Client: Which surface of the target does this binder cover?

Consultant: A patch of helices, strands and loops on an ABC transporter ATP-binding protein from Bacilli, where hydrophobic side chains lie among lysines and arginines. The 64-residue minibinder meets it mainly through its second and third helices. All structures and binding effects here are predictions, not measurements, and may be mistaken.

Client: The target sequence is: MTNNILEVKQLTKKYHNFTAVKGISFELERGKTLAILGPNGAGKSTTLKMIYATTPITTGQISINGINVAQDPRRSKWEIGVVMQEDLLDTTLTVLDNMIAHAILFDISFKIARKRGIELLHFVGLDNYWDKQVYSLSGGMRRRLVLARSLVNNPKLIILDEPTTGLDIQSRHVFWSKLNELKLQGVSILLTSHYVDEIETLADNVLIIDHGTIIANGSVKTLANDLGYENLEKAYLKLTKFDEEAKNIEQTKS

The starting binder is: MKEEIKEILRNKVRENLERARDKKLSPAARRYLEAMAEYLLYILDGDEEGQKMIKELDEIEADN

Folding the sequences together gives this model.
């Protein structure tokens, strides 16, 4: 219990007629990686947005590094780094200037921001690109720049929303290697993904979420066997009732 | 964070939210504007106007 970096208790999000997240509870141990797997619209992004406080919680509680997000959202945000699905880089700034601009918004001095920015660019393999404009970078390089940017405040927890969607296989593996290096340094990681191979590469534990509820939770290595399935992909497809939903659409259309 | 910088960020959020309501833009363009607003709101810590705009973003996302 005291070894958790993230605690989520009975978390609910309602939008008018629709409940996007339906009283979910889960934890993330310090230095571990948790993945949230689920189809689009299952509540993955909504859950993350409540954790980094860009969408209001309807009911429930979230604690980050012992800080209740609703009671002290300012301090909880300083404990985290966020990699959103979109890059959201300033295309008018150089690679290094994007790092510095973000760091200054966290009240980090220019001197420290520049030094840390250079070190983080080296970490993600972009140190030779410090003076380049962002629009000249490949998609994979931009994702690594966004990762580096999320680290300027030295977070305890990194939260990533579908971090490698749209990247070629080489770029995905380079990005994954950087996440695994951070994990080895003791950084906690929460990510969402559609891709079973990404989860198997990165995560210790997986939550499968569908229609706003957690339908499975366990170790990435053993969950499929514990549920009686050959592999995680088959467990995921069966538990989300993919085949049954496809049949229903064909049968009930007319 | 200095108040002048906060006001610049607030204005950028307002601009992105206003454009995200423009149905002439593609769904992808509107989602990008929402994402930029979200990022800037994540940066604004404890800001009273920021909290009002978080509710506004929430409504825009619910309508999409």
């Amino acid at each position: 219990m005291t070894n958790n970096i993230l605690e989520v208790k009975q978390l609910t999000k309602k939008y008018h007629n629709f409940t996007a997240v339906k009283g979910i509870s889960f934890e993330l141990e310090r230095g571990k990686t948790l993945a949230i797997l689920g189809p689009n619209g299952a509540g993955k992004s909504t859950t993350l947005k409540m954790i980094y406080a860009t969408t209001p919680i309807t009911t429930g509680q979230i604690s980050i590094n012992g800080i209740n997000v609703a009671q002290d959202p300012r301090r909880s945000k300083w404990e985290i780094g966020v990699v959103m699905q979109e890059d959201l880089l300033d295309t008018t700034l150089t690679v290094l200037d994007n790092m510095i601009a973000h760091a200054i918004l966290f009240d980090i001095s220019f001197k420290i921001a520049r030094k840390r920015g250079i070190e983080l660019l080296h970490f993600v393999g972009l140190d030779n690109y410090w003076d380049k404009q962002v629009y000249s970078l490949s998609g994979g390089m931009r994702r690594r720049l966004v990762l580096a940017r999320s680290l300027v405040n030295n977070p305890k927890l990194i939260i990533l929303d579908e971090p490698t969607t749209g990247l070629d296989i080489q770029s995905r593996h380079v990005f994954w290697s950087k996440l695994n290096e951070l994990k080895l340094q003791g950084v906690s990681i929460l990510l969402t993904s559609h891709y079973v191979d990404e989860i198997e590469t990165l995560a210790d534990n997986v939550l499968i979420i569908d229609h706003g509820t957690i339908i499975a939770n366990g170790s990435v290595k053993t969950l499929a066997n514990d549920l009686g399935y050959e592999n995680l992909e088959k467990a995921y497809l069966k538990l989300t009732k993919f085949d049954e939903e496809a049949k229903n659409i064909e049968q009930t259309k007319s | 964070m200095k108040e002048e910088i906060k006001e610049i960020l607030r204005n950028k959020v307002r601009e992105n939210l206003e454009r995200a309501r423009d149905k002439k833009l593609s769904p992808a363009a509107r989602r990008y504007l929402e994402a930029m607003a979200e990022y800037l709101l994540y940066i604004l810590d404890g800001d009273e106007e920021g909290q009002k705009m978080i509710k506004e973003l929430d409504e825009i996302e619910a309508d999409n």

Call the best design so far the parent. Is the Y42F mutant better, worse or the same as the parent for binding?

Consultant: About the same, by prediction, so Y42 stays. On helix 2, it lies against target K77, I80, V82 and M84. Phenylalanine trades M84 for target Y52 and keeps the rest, suggesting the hydroxyl adds little.

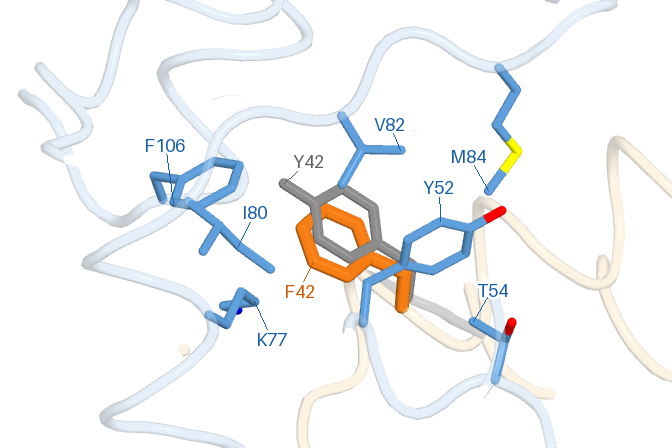
Y42F, with the old side chain gray, the new one orange, and target residues including Y52, K77, I80 and V82 blue. Dashes in these pictures mark polar contacts in a single prediction; the description keeps to bonds found in a majority of the models.

Client: Is D58T worse at binding the target than the parent?

Consultant: No, it is predicted to be roughly equivalent, and D58 remains. This helix 3 aspartate forms a salt bridge with target K13 and a hydrogen bond to target Y15. Threonine loses both but still rests against target Y15 and P56, so those polar links seem dispensable.

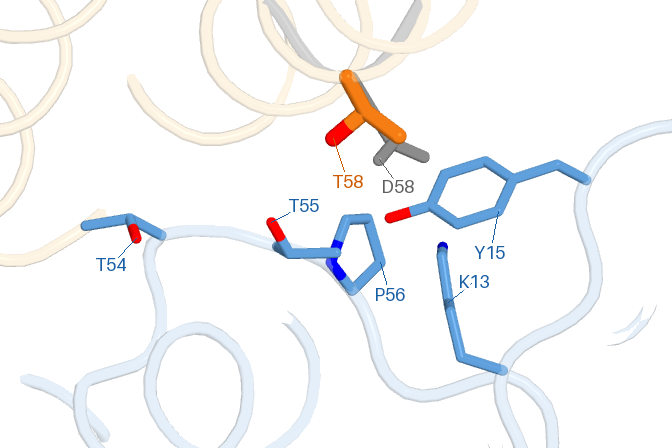
D58T beside target K13, Y15 and P56.

Client: E38D with A62L would impair recognition of the target. True?

Consultant: True, recognition is expected to suffer, and neither change is kept. On helix 2, the shorter D38 retains hydrogen bonds to target Y52 and T54 but no longer reaches K49 or M84. On helix 3, L62 touches target H16 as well as Y15. Lost reach may be the cost, though the leucine could also be responsible.

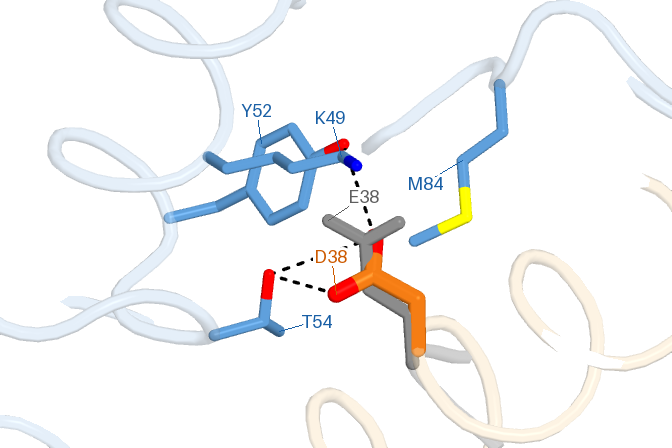
E38D with target K49, Y52, T54 and M84.

Client: Is the mutant with A35Y and Y39M worse at binding than the parent?

Consultant: Yes, far worse in the prediction, so both are dropped. In the parent's helix 2, A35 sits against target E86 and L88, while Y39 contacts target M84, L88, H102 and R149. The mutant cannot be placed reliably, leaving its contacts unknown. Crowding at 35 and loss of the ring at 39 are both plausible causes.

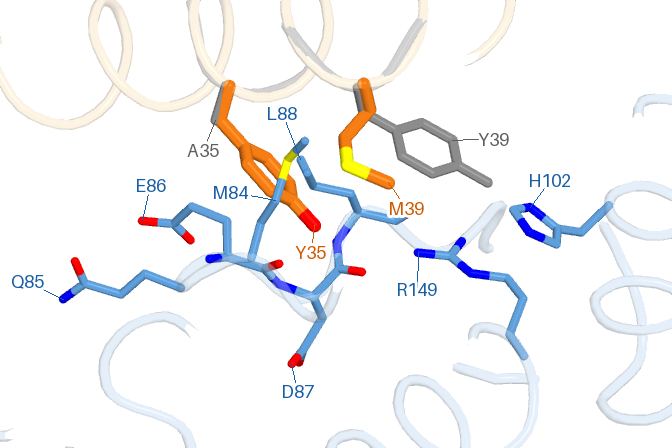
A35Y and Y39M laid onto the parent's pose, near target M84, E86, L88, H102 and R149.

Client: What happens to binding when the binder carries L44R and L57V?

Consultant: It is predicted to deteriorate, and the parent stands. L44, on helix 2, hydrogen-bonds through its backbone to target K77, and L57, on helix 3, only grazes target T54. The mutant has no trustworthy pose, and those old contacts don't explain the loss. Perhaps the leucines support the binder's own fold.

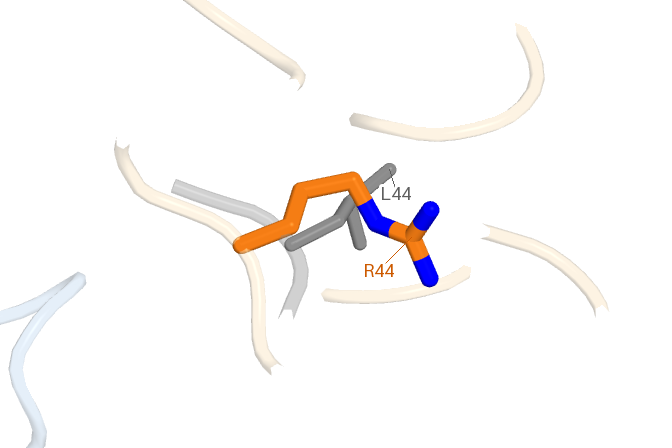
L44R, with no target residue near enough to be drawn.

Client: How would you characterise the effect of Y39F on binding?

Consultant: Neutral: modelled binding is essentially unaltered, and Y39 stays. Phenylalanine gives up the hydrogen bond to target H102 yet still nestles among M84, L88, H102 and R149. The ring appears to matter more than its hydroxyl.

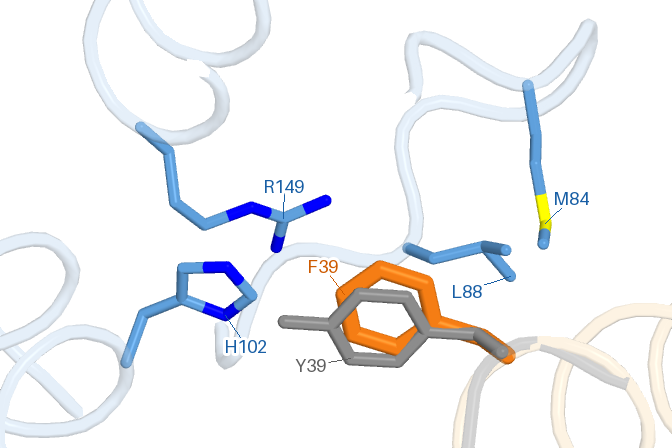
Y39F among target M84, L88, H102 and R149.

Client: Is I43W better, worse or the same as the parent?

Consultant: Worse, as computed, so it is not kept. I43, on helix 2, leans on target L105 and F106. Tryptophan keeps both and adds target H102, while binder Y42 gains contact with target T54 and hydrogen bonding to K77. These gains don't explain the decline; the bulky ring may fit only with strain.

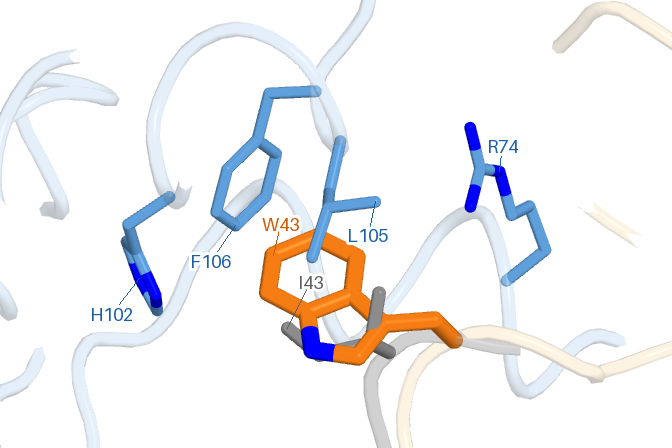
I43W near target H102, L105 and F106.

Client: Does Y39E with D58W bind the target worse than the parent?

Consultant: Yes, it is predicted to be far worse, and both changes are discarded. No dependable pose emerges. Y39E puts a charge where a ring lies against target M84 and L88, and D58W replaces the partner of target K13 with a large aromatic group. Either could do harm.

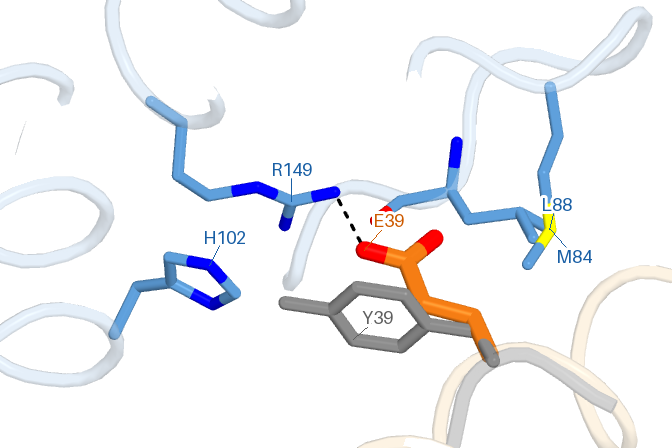
Y39E with target M84, L88, H102 and R149.

Client: A35W would impair recognition of the target. Is that true?

Consultant: True, predicted recognition is impaired, so A35 remains. Tryptophan touches the same target residues as alanine, E86 and L88, while binder D45 loses contact with target R74. Bulk at this close approach may nudge the helix out of position.

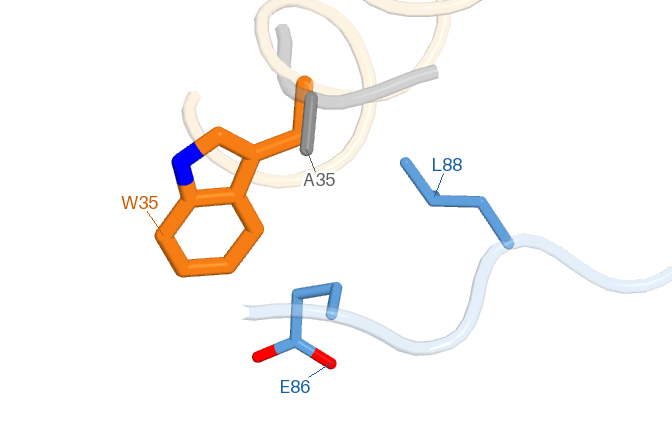
A35W against target E86 and L88.

Client: Is D45N worse at binding than the parent?

Consultant: No, it's predicted to be far better, and becomes the parent. D45, in the loop after helix 2, lies against target R74. Asparagine instead hydrogen-bonds to the backbone of target Y52, touches target A53, P73 and K77, and bonds to K77 through its own backbone. Binder Y42 also gains contact with target Y52. A neutral side chain is cheaper to shield from water, which may let the loop settle closer.

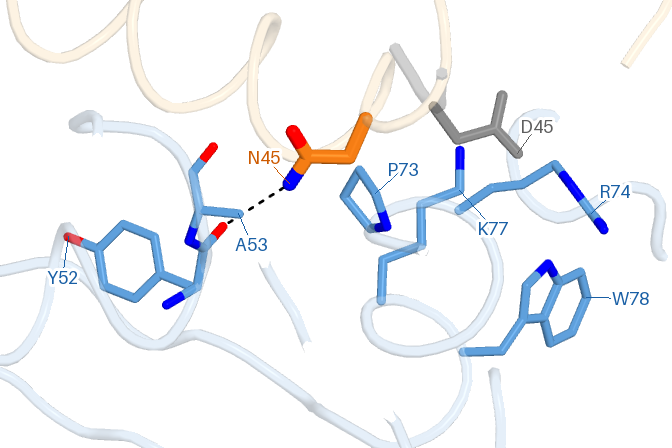
D45N among target Y52, A53, P73, R74 and K77.

Client: What happens to binding when this parent carries Y39A?

Consultant: It is expected to deteriorate greatly, so Y39 is retained. Alanine still touches target M84 and L88 but cannot reach H102 or R149, both hydrogen-bonded to the tyrosine in this parent. Other contacts shift too, with binder A35 leaving target L88. Since phenylalanine is tolerated, the missing ring is the likely cause.

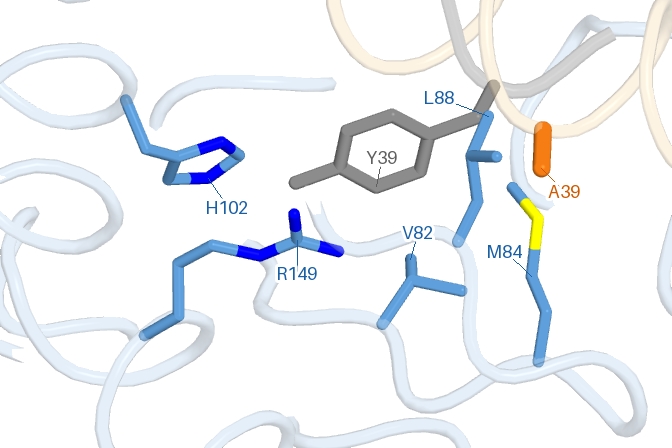
Y39A with target V82, M84, L88, H102 and R149.

Client: Characterise the effect of Y42F together with N45A.

Consultant: Favourable: computed binding improves, and this mutant is the new parent. F42 loses a hydrogen bond to the backbone of target I80, but adds K77 and F106 to its contacts with Y52, I80 and V82. A45 gives up asparagine's hydrogen bonds while staying against target P73 and K77. Elsewhere, binder Y32, Y39 and I43 gain interactions with target L88, V82 and H102, respectively. Nonpolar contact may outweigh the lost bonds, but neither change appears alone on this parent, so neither gets sole credit.

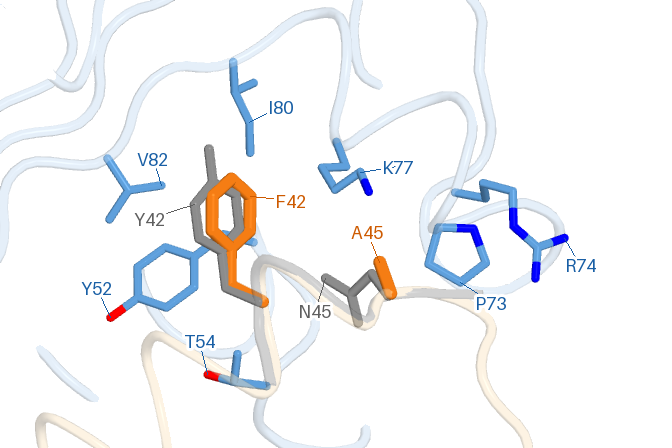
Y42F and N45A near target Y52, P73, K77, I80 and V82.

Client: Can you tell me whether E38H is better, worse or the same as the parent?

Consultant: Better, by prediction, and it is carried forward. Histidine keeps glutamate's contacts with target K49, T54 and M84, including the hydrogen bond to T54, but loses Y52. The interactions just gained by binder Y32, Y39 and I43 also disappear. Contacts alone don't explain the improvement; possibly a largely neutral ring is easier to bury here than a carboxylate.

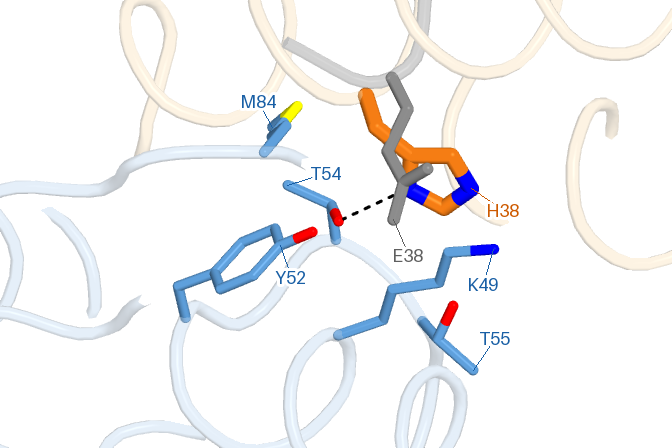
E38H beside target K49, Y52, T54 and M84.

Client: Is F42L worse at binding the target than the parent?

Consultant: No, it is modelled as about equivalent, and F42 stays. Leucine holds on to target V82 but loses Y52, K77, I80 and F106. The contacts don't explain why that costs so little; a sizeable hydrophobic group against V82 may suffice.

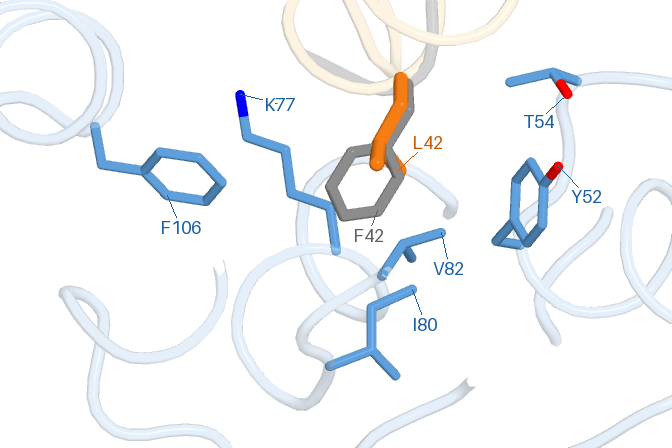
F42L with target Y52, K77, I80, V82 and F106.

Client: I43V would impair recognition of the target. True?

Consultant: Not true; predicted recognition stays about steady, and the parent keeps I43. Valine preserves the contact with target L105 and the backbone hydrogen bond to K77, although binder Y39 loses touch with target L88. Isoleucine's extra carbon seems to contribute little.

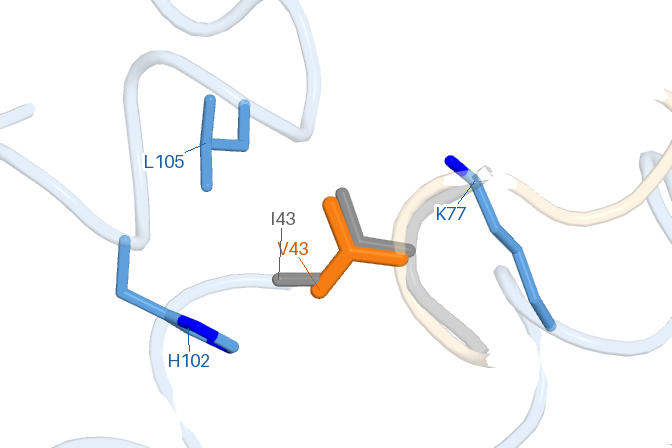
I43V near target K77, H102 and L105.

Client: Which design ranks best overall?

Consultant: The one carrying E38H, Y42F and D45A relative to the start. It is predicted to bind far better than the starting binder, with a confidently modelled interface. Its sequence is: MKEEIKEILRNKVRENLERARDKKLSPAARRYLEAMAHYLLFILAGDEEGQKMIKELDEIEADN

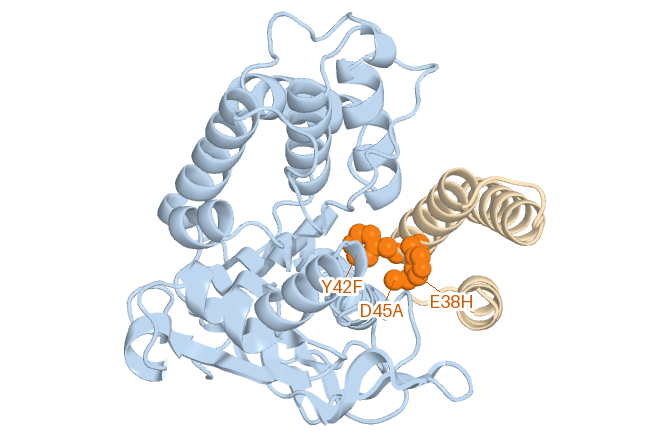
The whole final complex, with the target pale blue, the binder pale orange, and side chains that differ from the start as orange spheres.

Client: So what does this target want from a binder?

Consultant: The predictions favour an interface centred on helix 2. Binder position 39 needs an aromatic ring, tyrosine or phenylalanine, among target M84, L88, H102 and R149. Position 42 suits a sizeable hydrophobic side chain against target V82, position 43 a modest branched one against target L105, and position 35 a small one beside target E86 and L88. Despite the target's nearby positive charges, histidine ranks above glutamate at 38, and a compact neutral residue above aspartate at 45. Helix 3 adds salt bridges from D58 and E61 to target K13 and K49, though the first appears optional.

The predictions disfavour tryptophan at 35 or 43 and, especially, removing the ring at 39. Shortening 38 to aspartate and replacing the leucines at 44 and 57 also look risky, although that evidence comes only from paired changes.